# Designing a minibinder against a DUF5615 family PIN-like protein

A tryptophan on one of the target's helices is the landmark of this site, lying among hydrophobic side chains between two stretches of strand open to backbone pairing. The target was a bacterial DUF5615 family PIN-like protein, possibly a single domain of it, and the binder was a 93-residue minibinder. All structures and outcomes here were predicted by computation, and none was measured.

Target sequence: MGDDFPDTAIWQYAQQHNLTIVSKDADFSDRIMLTEPPPRVIQLRIGNMRMRDLFAFLHRVWPQIIIHSANHKLTIVRESLIECIA

Starting binder: QDFDFDILIPPPPPISNPEEFKKALEKAKETFKKDQKRILEKYKDDPEKGKEIIEQFYQIQVEGIIRAYNAKSILLETYTDKNGNTVKVYKLN

In the starting model, the binder's first strand paired with target Thr20 and Val22, and its third strand with target Ile82 and Cys84. Its second helix lay across target Phe55, Leu58, His59 and the tryptophan, Trp62. All mutations were made in the binder, and each mutant was built on and compared with the running best, initially the starting design.

## The second helix and first strand

Glu63→Asp left predicted binding essentially unchanged. On the second helix, the glutamate had hydrogen-bonded to target His59, which the shorter aspartate only grazed. That bond seemed to matter little, and the starting design was retained.

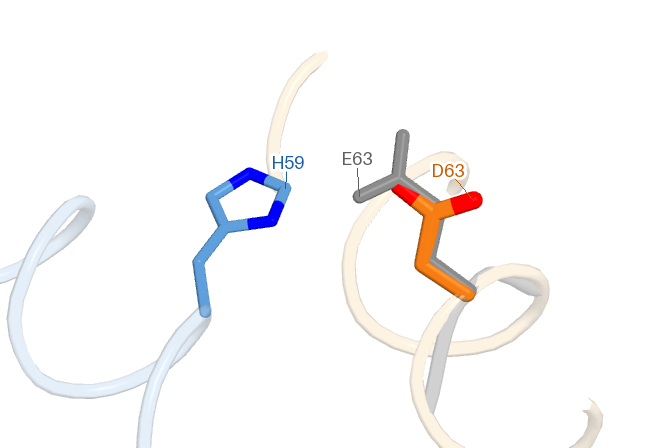
Glu63→Asp beside target His59, with the old side chain in gray, the new one in orange and target residues in blue. Dashes in these pictures mark polar contacts in a single prediction; the text follows the consensus of the predictions, so the two can differ.

The combination of Leu8→Val, Phe57→Met, Gln61→His and Glu63→Asp improved predicted binding. On the first strand, Val8 kept the leucine's contact with target Leu19 but gave up Tyr13 and Ile21. On the second helix, flexible Met57 covered the same target residues as the phenylalanine: Phe55, Leu58 and Trp62. His61 hydrogen-bonded to target Trp62, where glutamine had simply rested against it, and Asp63 this time bonded to target His59. The gain could not be assigned to any one mutation. All four were carried forward as the running best.

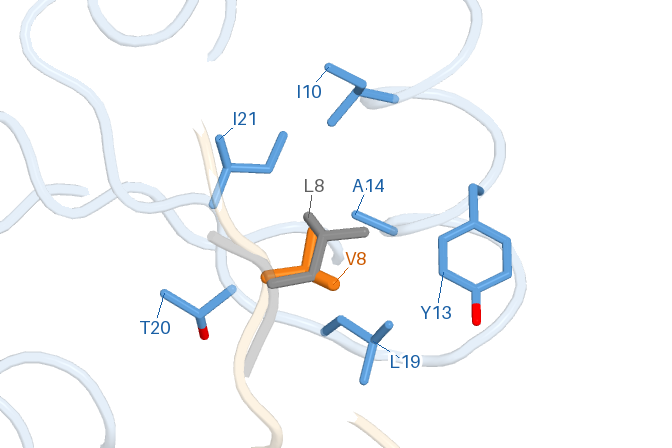
Leu8→Val with target Ile10, Tyr13, Leu19 and Ile21.

Gly64→Leu was predicted to destabilize the complex severely. The glycine, on the second helix, had sat just within reach of target Trp62, Pro63 and Ile66. Leucine pressed against Trp62 and Pro63, while binder Met57 lost target Leu58 and binder Asp63 fitted less closely to target His59. The added bulk probably disturbed the seating of the helix, and the mutant was discarded.

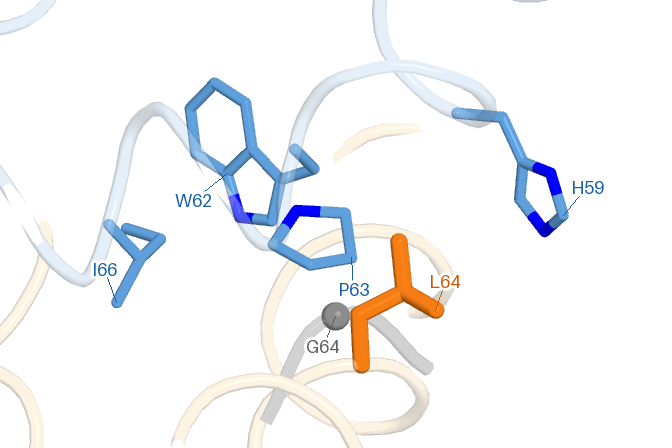
Gly64→Leu facing target His59, Trp62, Pro63 and Ile66.

With Gly64→Ile, the design was also expected to be a much weaker binder. Isoleucine met the same target tryptophan and proline, and near the binder's N-terminus, Phe3 and Asp6 lost packing against target Ser23. Two differently branched side chains giving the same result suggested a shortage of room, so the glycine stayed.

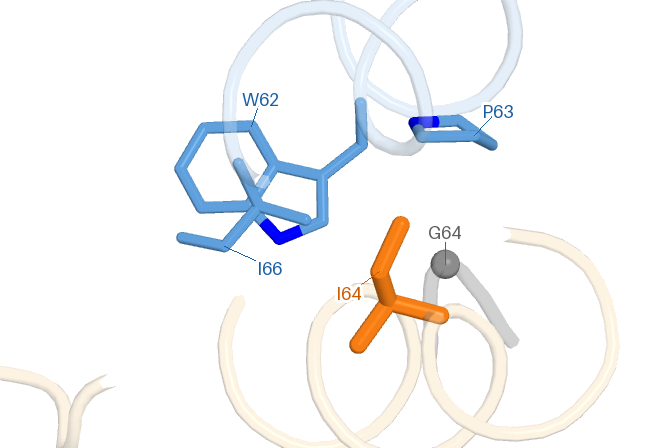
Gly64→Ile among target Trp62, Pro63 and Ile66.

## The rim of the interface

Lys34→Asp was predicted to be harmless, with no benefit to carry forward. Both side chains, on the binder's first helix, merely brushed target Tyr13. Reversing the charge probably mattered little because the position was so peripheral.

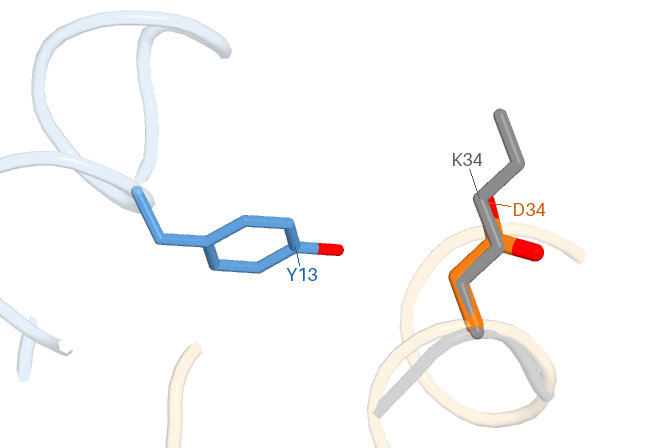
Lys34→Asp near target Tyr13.

Predicted binding also held steady with Gln56→Asn. Despite being one methylene shorter, asparagine still reached from the second helix to target Phe55. Either amide apparently suited this edge of the hydrophobic patch, and the running best kept glutamine.

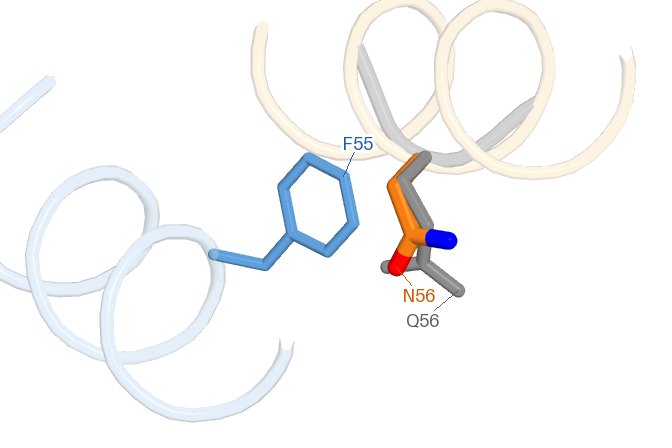
Gln56→Asn next to target Phe55.

## The first strand and the proline-rich loop

Val8→Ala reduced predicted binding and was not adopted. Alanine retained the contact with target Leu19 and even touched Tyr13, so the contacts did not explain the loss. It may have mattered that alanine buries less hydrophobic surface and favors a strand less than valine does.

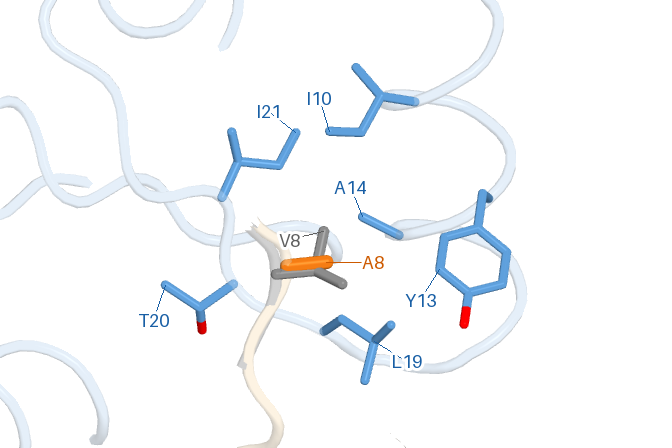
Val8→Ala with target Ile10, Tyr13, Ala14 and Leu19.

The Pro12→Leu mutant was predicted to bind better. In the loop after the first strand, proline had lain against target Ile66 and Ala70, whereas leucine engaged Ile66 and Ile67. A longer aliphatic side chain plausibly made a better partner for these adjacent isoleucines. This mutant became the running best.

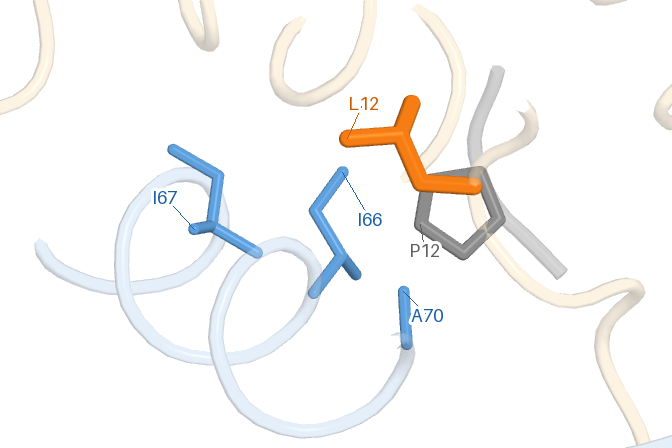
Pro12→Leu alongside target Ile66, Ile67 and Ala70.

## Across the binding face

Together, Ile9→Leu, Ala71→Ile, Leu92→Phe and Asn93→His sharply reduced predicted binding. Leu9 preserved the first strand's backbone bond to target Thr20 but no longer nestled against that residue. Ile71, in the loop after the second helix, extended its reach from target Pro63 to Gln64 and Ile67. At the C-terminus, Phe92 touched more of the target than leucine had, including Val77 and Glu79, yet lost the backbone pairing with Ser80. His93 lacked the asparagine's backbone bond to target Arg60. Extra bulk may have cost backbone alignment, though no single mutation could be blamed. The set was dropped.

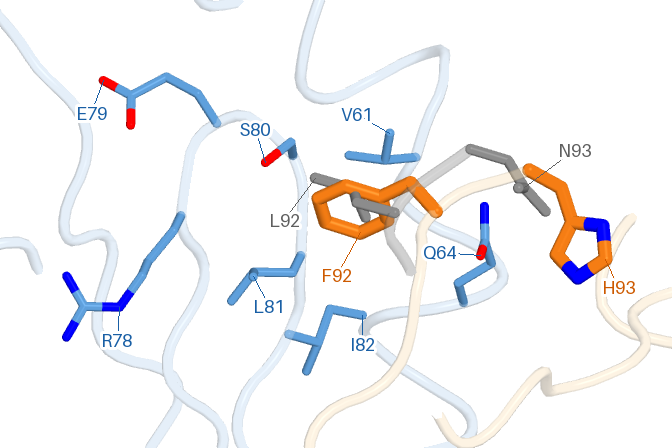
Leu92→Phe and Asn93→His near target Val61, Gln64, Ser80, Leu81 and Ile82.

A mutant carrying Gln56→Phe, Ile60→Gln, Arg67→Tyr and Ala71→Gly was predicted to bind far worse and was set aside. Phe56 spread from target Phe55 onto Leu58 and His59. Gln60 gained a bond to the backbone of target His59, but lost Phe55 and placed a polar group where isoleucine had covered Leu58 and Trp62. Tyr67 lacked the arginine's bond to that same backbone, and Gly71 let go of target Pro63. Binder Met57 also parted from target Phe55 and Leu58, suggesting that the mutations had jointly disrupted the helix's hydrophobic face.

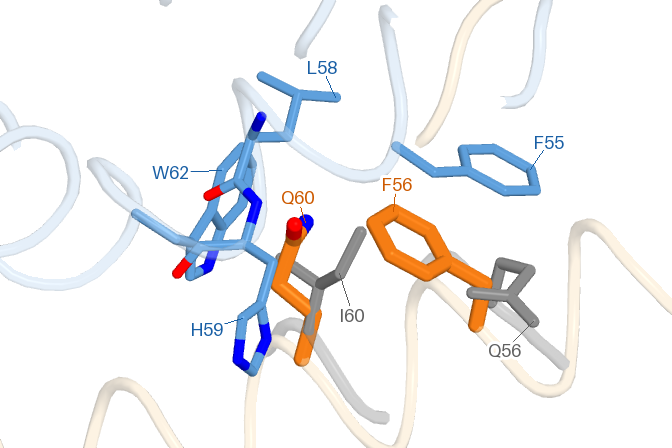
Ile60→Gln and Gln56→Phe over target Phe55, Leu58, His59 and Trp62.

Combining Val8→Thr, Ile9→Ala, Ile53→Leu and His61→Asp was predicted to be very harmful. The binder could not be placed reliably on the target, so the new contacts were unknown. Previously, Val8 had met target Ile10 and Leu19, Ile9 had lain against target Thr20, Val22 and Trp62, Ile53 had touched target Met51, and His61 had bonded to target Trp62. A less hydrophobic strand and a new charge beside the tryptophan were both possible causes. None of the mutations was kept.

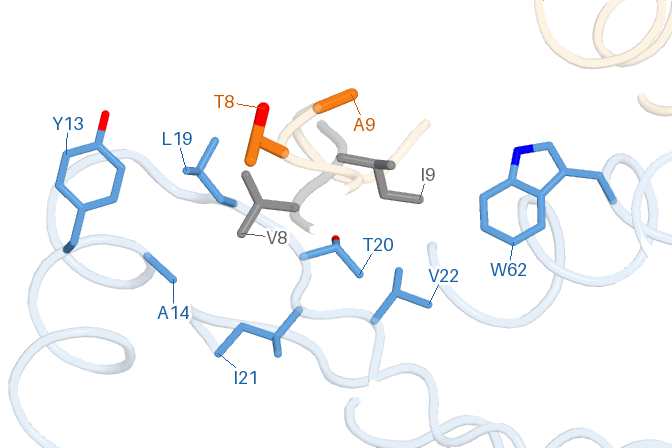
Val8→Thr and Ile9→Ala with target Leu19, Thr20, Val22 and Trp62.

Asp2→Glu, Ile9→Pro, Arg67→Lys and Tyr90→Arg together were predicted to destabilize the complex greatly, and were likewise rejected. Again no dependable binding arrangement emerged. In the running best, Asp2 bonded to target Asn48 and Arg67 to the backbone of target His59, while Ile9 and Tyr90 paired with target Thr20 and Ile82, respectively. Proline has no amide hydrogen and fits poorly in a paired strand, and arginine replaced a ring that had rested on target His68 and Cys84. Either might have contributed, but neither was tested alone.

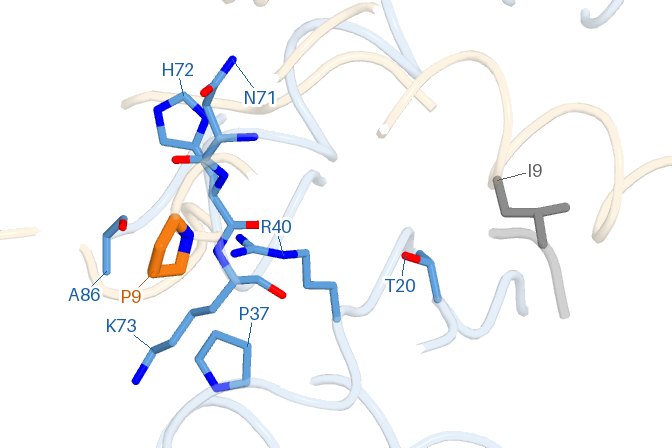
Ile9→Pro, with the mutant overlaid on the earlier design's pose, and target residues including Thr20, Pro37, Arg40 and His72.

## The N-terminus, loops and helices

Asp2→Leu made no real difference to predicted binding. The aspartate's hydrogen bond to target Asn48 gave way to glancing contact with Asn48 and Met49. Such a bond at the end of the chain was probably worth little, and the running best stood.

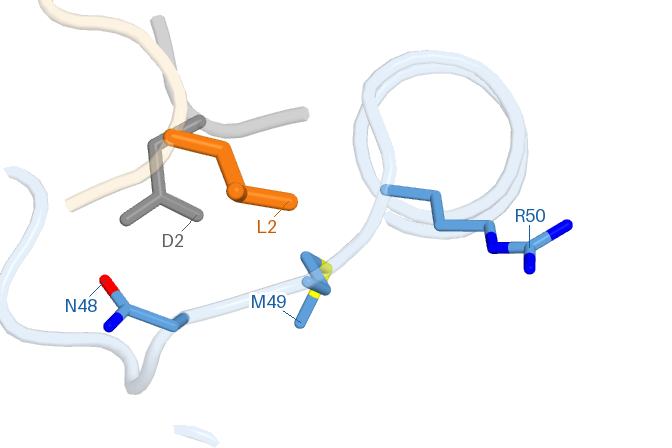
Asp2→Leu near target Asn48, Met49 and Arg50.

With Leu12→Gln, Arg38→Phe, Ala71→Arg and Leu76→Val, the design was expected to be a far weaker binder. Polar Gln12 traded target Ile67 for Ala70. On the first helix, Phe38 added target Ala9 and Tyr13 to the arginine's contact with Ile10, while binder Thr31 lost target Leu19. Arg71 gained a hydrogen bond to target Gln64, and Val76, on the second strand, lost a faint contact with target Leu81. Poorer hydrophobic cover at position 12 was one possible cause among several. The set was not retained.

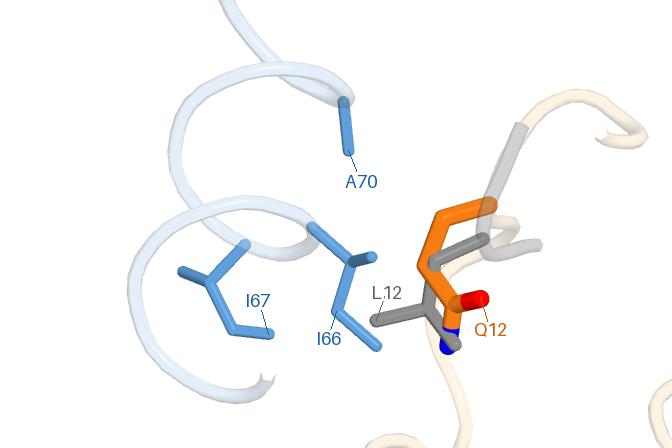
Leu12→Gln beside target Ile66, Ile67 and Ala70.

The set Asp2→Asn, Asn17→Ser, Gln56→Asn and Arg67→Gly was predicted to be harmless but did not displace the running best. Asn2 left target Asn48, loop position 17 had no lasting target contact in either form, and Asn56 still met target Phe55. Gly67 gave up the bond to the backbone of target His59 and scarcely reached Pro63. The arginine therefore looked dispensable, at least in this combination.

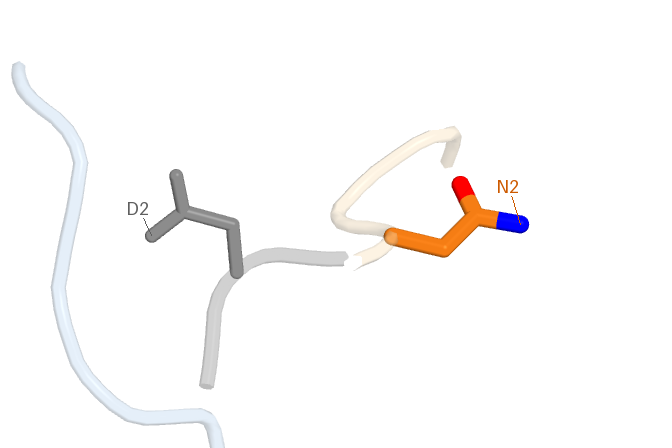
Asp2→Asn, with the old binder overlaid on the new pose and no target residue close enough to be drawn.

Ile65→Glu lowered predicted binding and was discarded. The isoleucine, on the second helix, had only skimmed target Ile66. Glutamate made fuller contact, but it brought a charge to a nonpolar surface, and binder Leu12 lost target Ile67. Binder Thr31 and Glu52 also lost target Leu19 and Phe55, respectively, hinting at a wider shift in the fit.

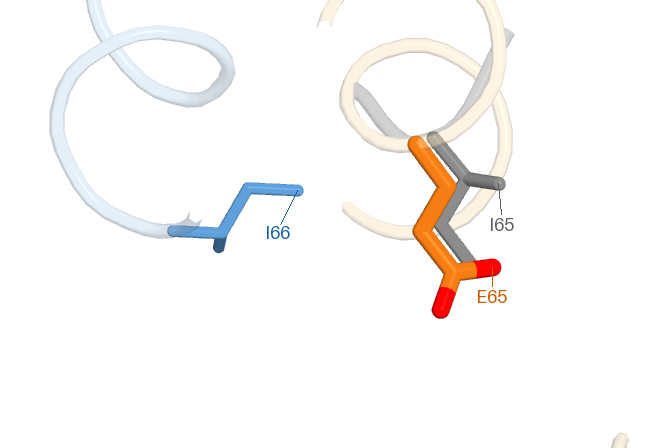
Ile65→Glu next to target Ile66.

## The paired strands and their flanks

Predicted binding fell steeply with Asp2→Glu, Ile9→Val, Ser73→Tyr and Leu92→Ser. Glu2 formed a salt bridge with target Lys24, but the other mutated positions all lost steady contact. Val9 no longer paired with target Thr20, and Tyr73 lacked the loop serine's bonds to target Gln64 and His68. Ser92 lost both the pairing with target Ser80 and the leucine's hydrophobic seat among Phe57, Val61, Leu81 and Ile82. Such broad losses suggested that the binder had shifted, with no single cause identifiable. The running best was retained.

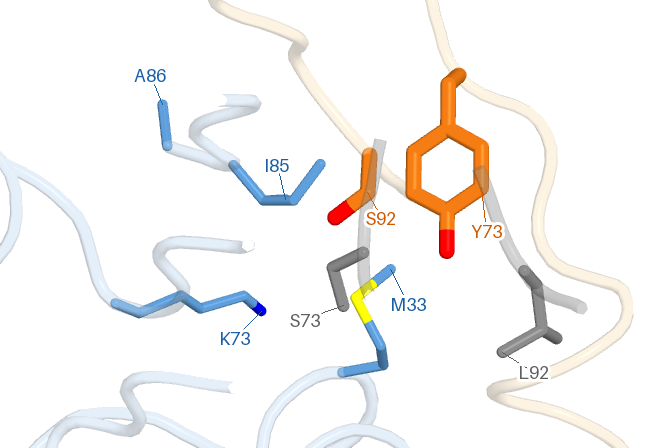
Leu92→Ser and Ser73→Tyr, with the old binder overlaid on the new pose, and target Met33, Lys73, Ile85 and Ala86.

Tyr90→Phe left predicted binding about where it was and was not carried forward. On the third strand, phenylalanine preserved the ring contacts with target His68 and Cys84 and the backbone pairing with Ile82. The hydroxyl thus seemed unnecessary, and the accompanying loss of binder Ser73's bond to target Gln64 had no evident cost.

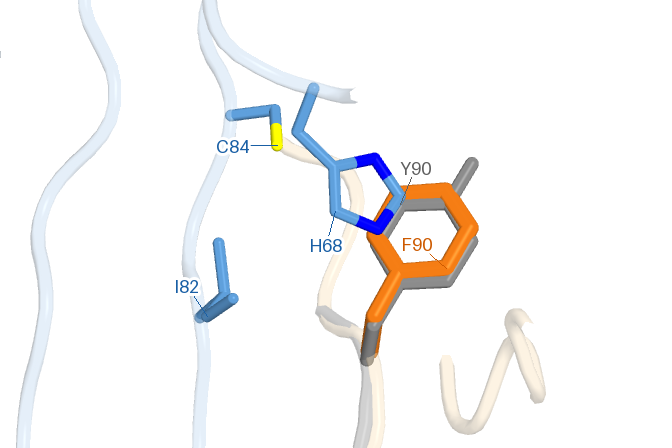
Tyr90→Phe with target His68, Ile82 and Cys84.

## The whole interface

The best design overall carried Leu8→Val, Pro12→Leu, Phe57→Met, Gln61→His and Glu63→Asp. It was predicted to bind far better than the starting design, and its interface was modelled with confidence.

Final binder: QDFDFDIVIPPLPPISNPEEFKKALEKAKETFKKDQKRILEKYKDDPEKGKEIIEQMYQIHVDGIIRAYNAKSILLETYTDKNGNTVKVYKLN

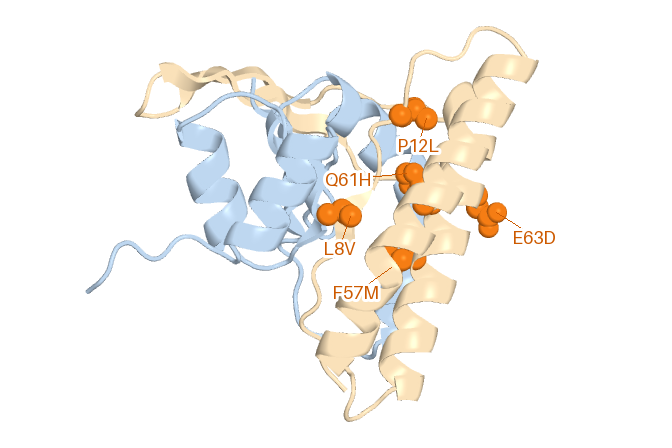
The final complex, with the target in pale blue, the binder in pale orange and side chains that differ from the start as orange spheres.

The predictions favored a binder that paired with the target's backbone on both sides of a closely seated helix. On the first strand, binder Ile7 and Ile9 paired with target Val22 and Thr20, and valine suited position 8 better than alanine. At the other side, binder Lys88, Tyr90 and Leu92 paired with target Cys84, Ile82 and Ser80, with either tyrosine or phenylalanine serving at 90. Every mutant that replaced Ile9 or Leu92 had much lower predicted binding, although each carried other mutations too.

Between the strands, the favored design presented hydrophobic Met57 and Ile60 to target Phe55, Leu58 and Trp62, with binder His61 bonded to the tryptophan. These choices were supported only in combination. Single mutations gave firmer evidence for leucine at binder position 12, against target Ile66 and Ile67, and for glycine at binder position 64. Binder positions 2, 34, 56 and 63 tolerated the single substitutions tried.

The predictions argued against bulk at binder position 64, a negative charge at 65 and trimming position 8 to alanine. Added contacts were no guarantee of stronger predicted binding, especially when strand pairing or hydrophobic packing was lost elsewhere.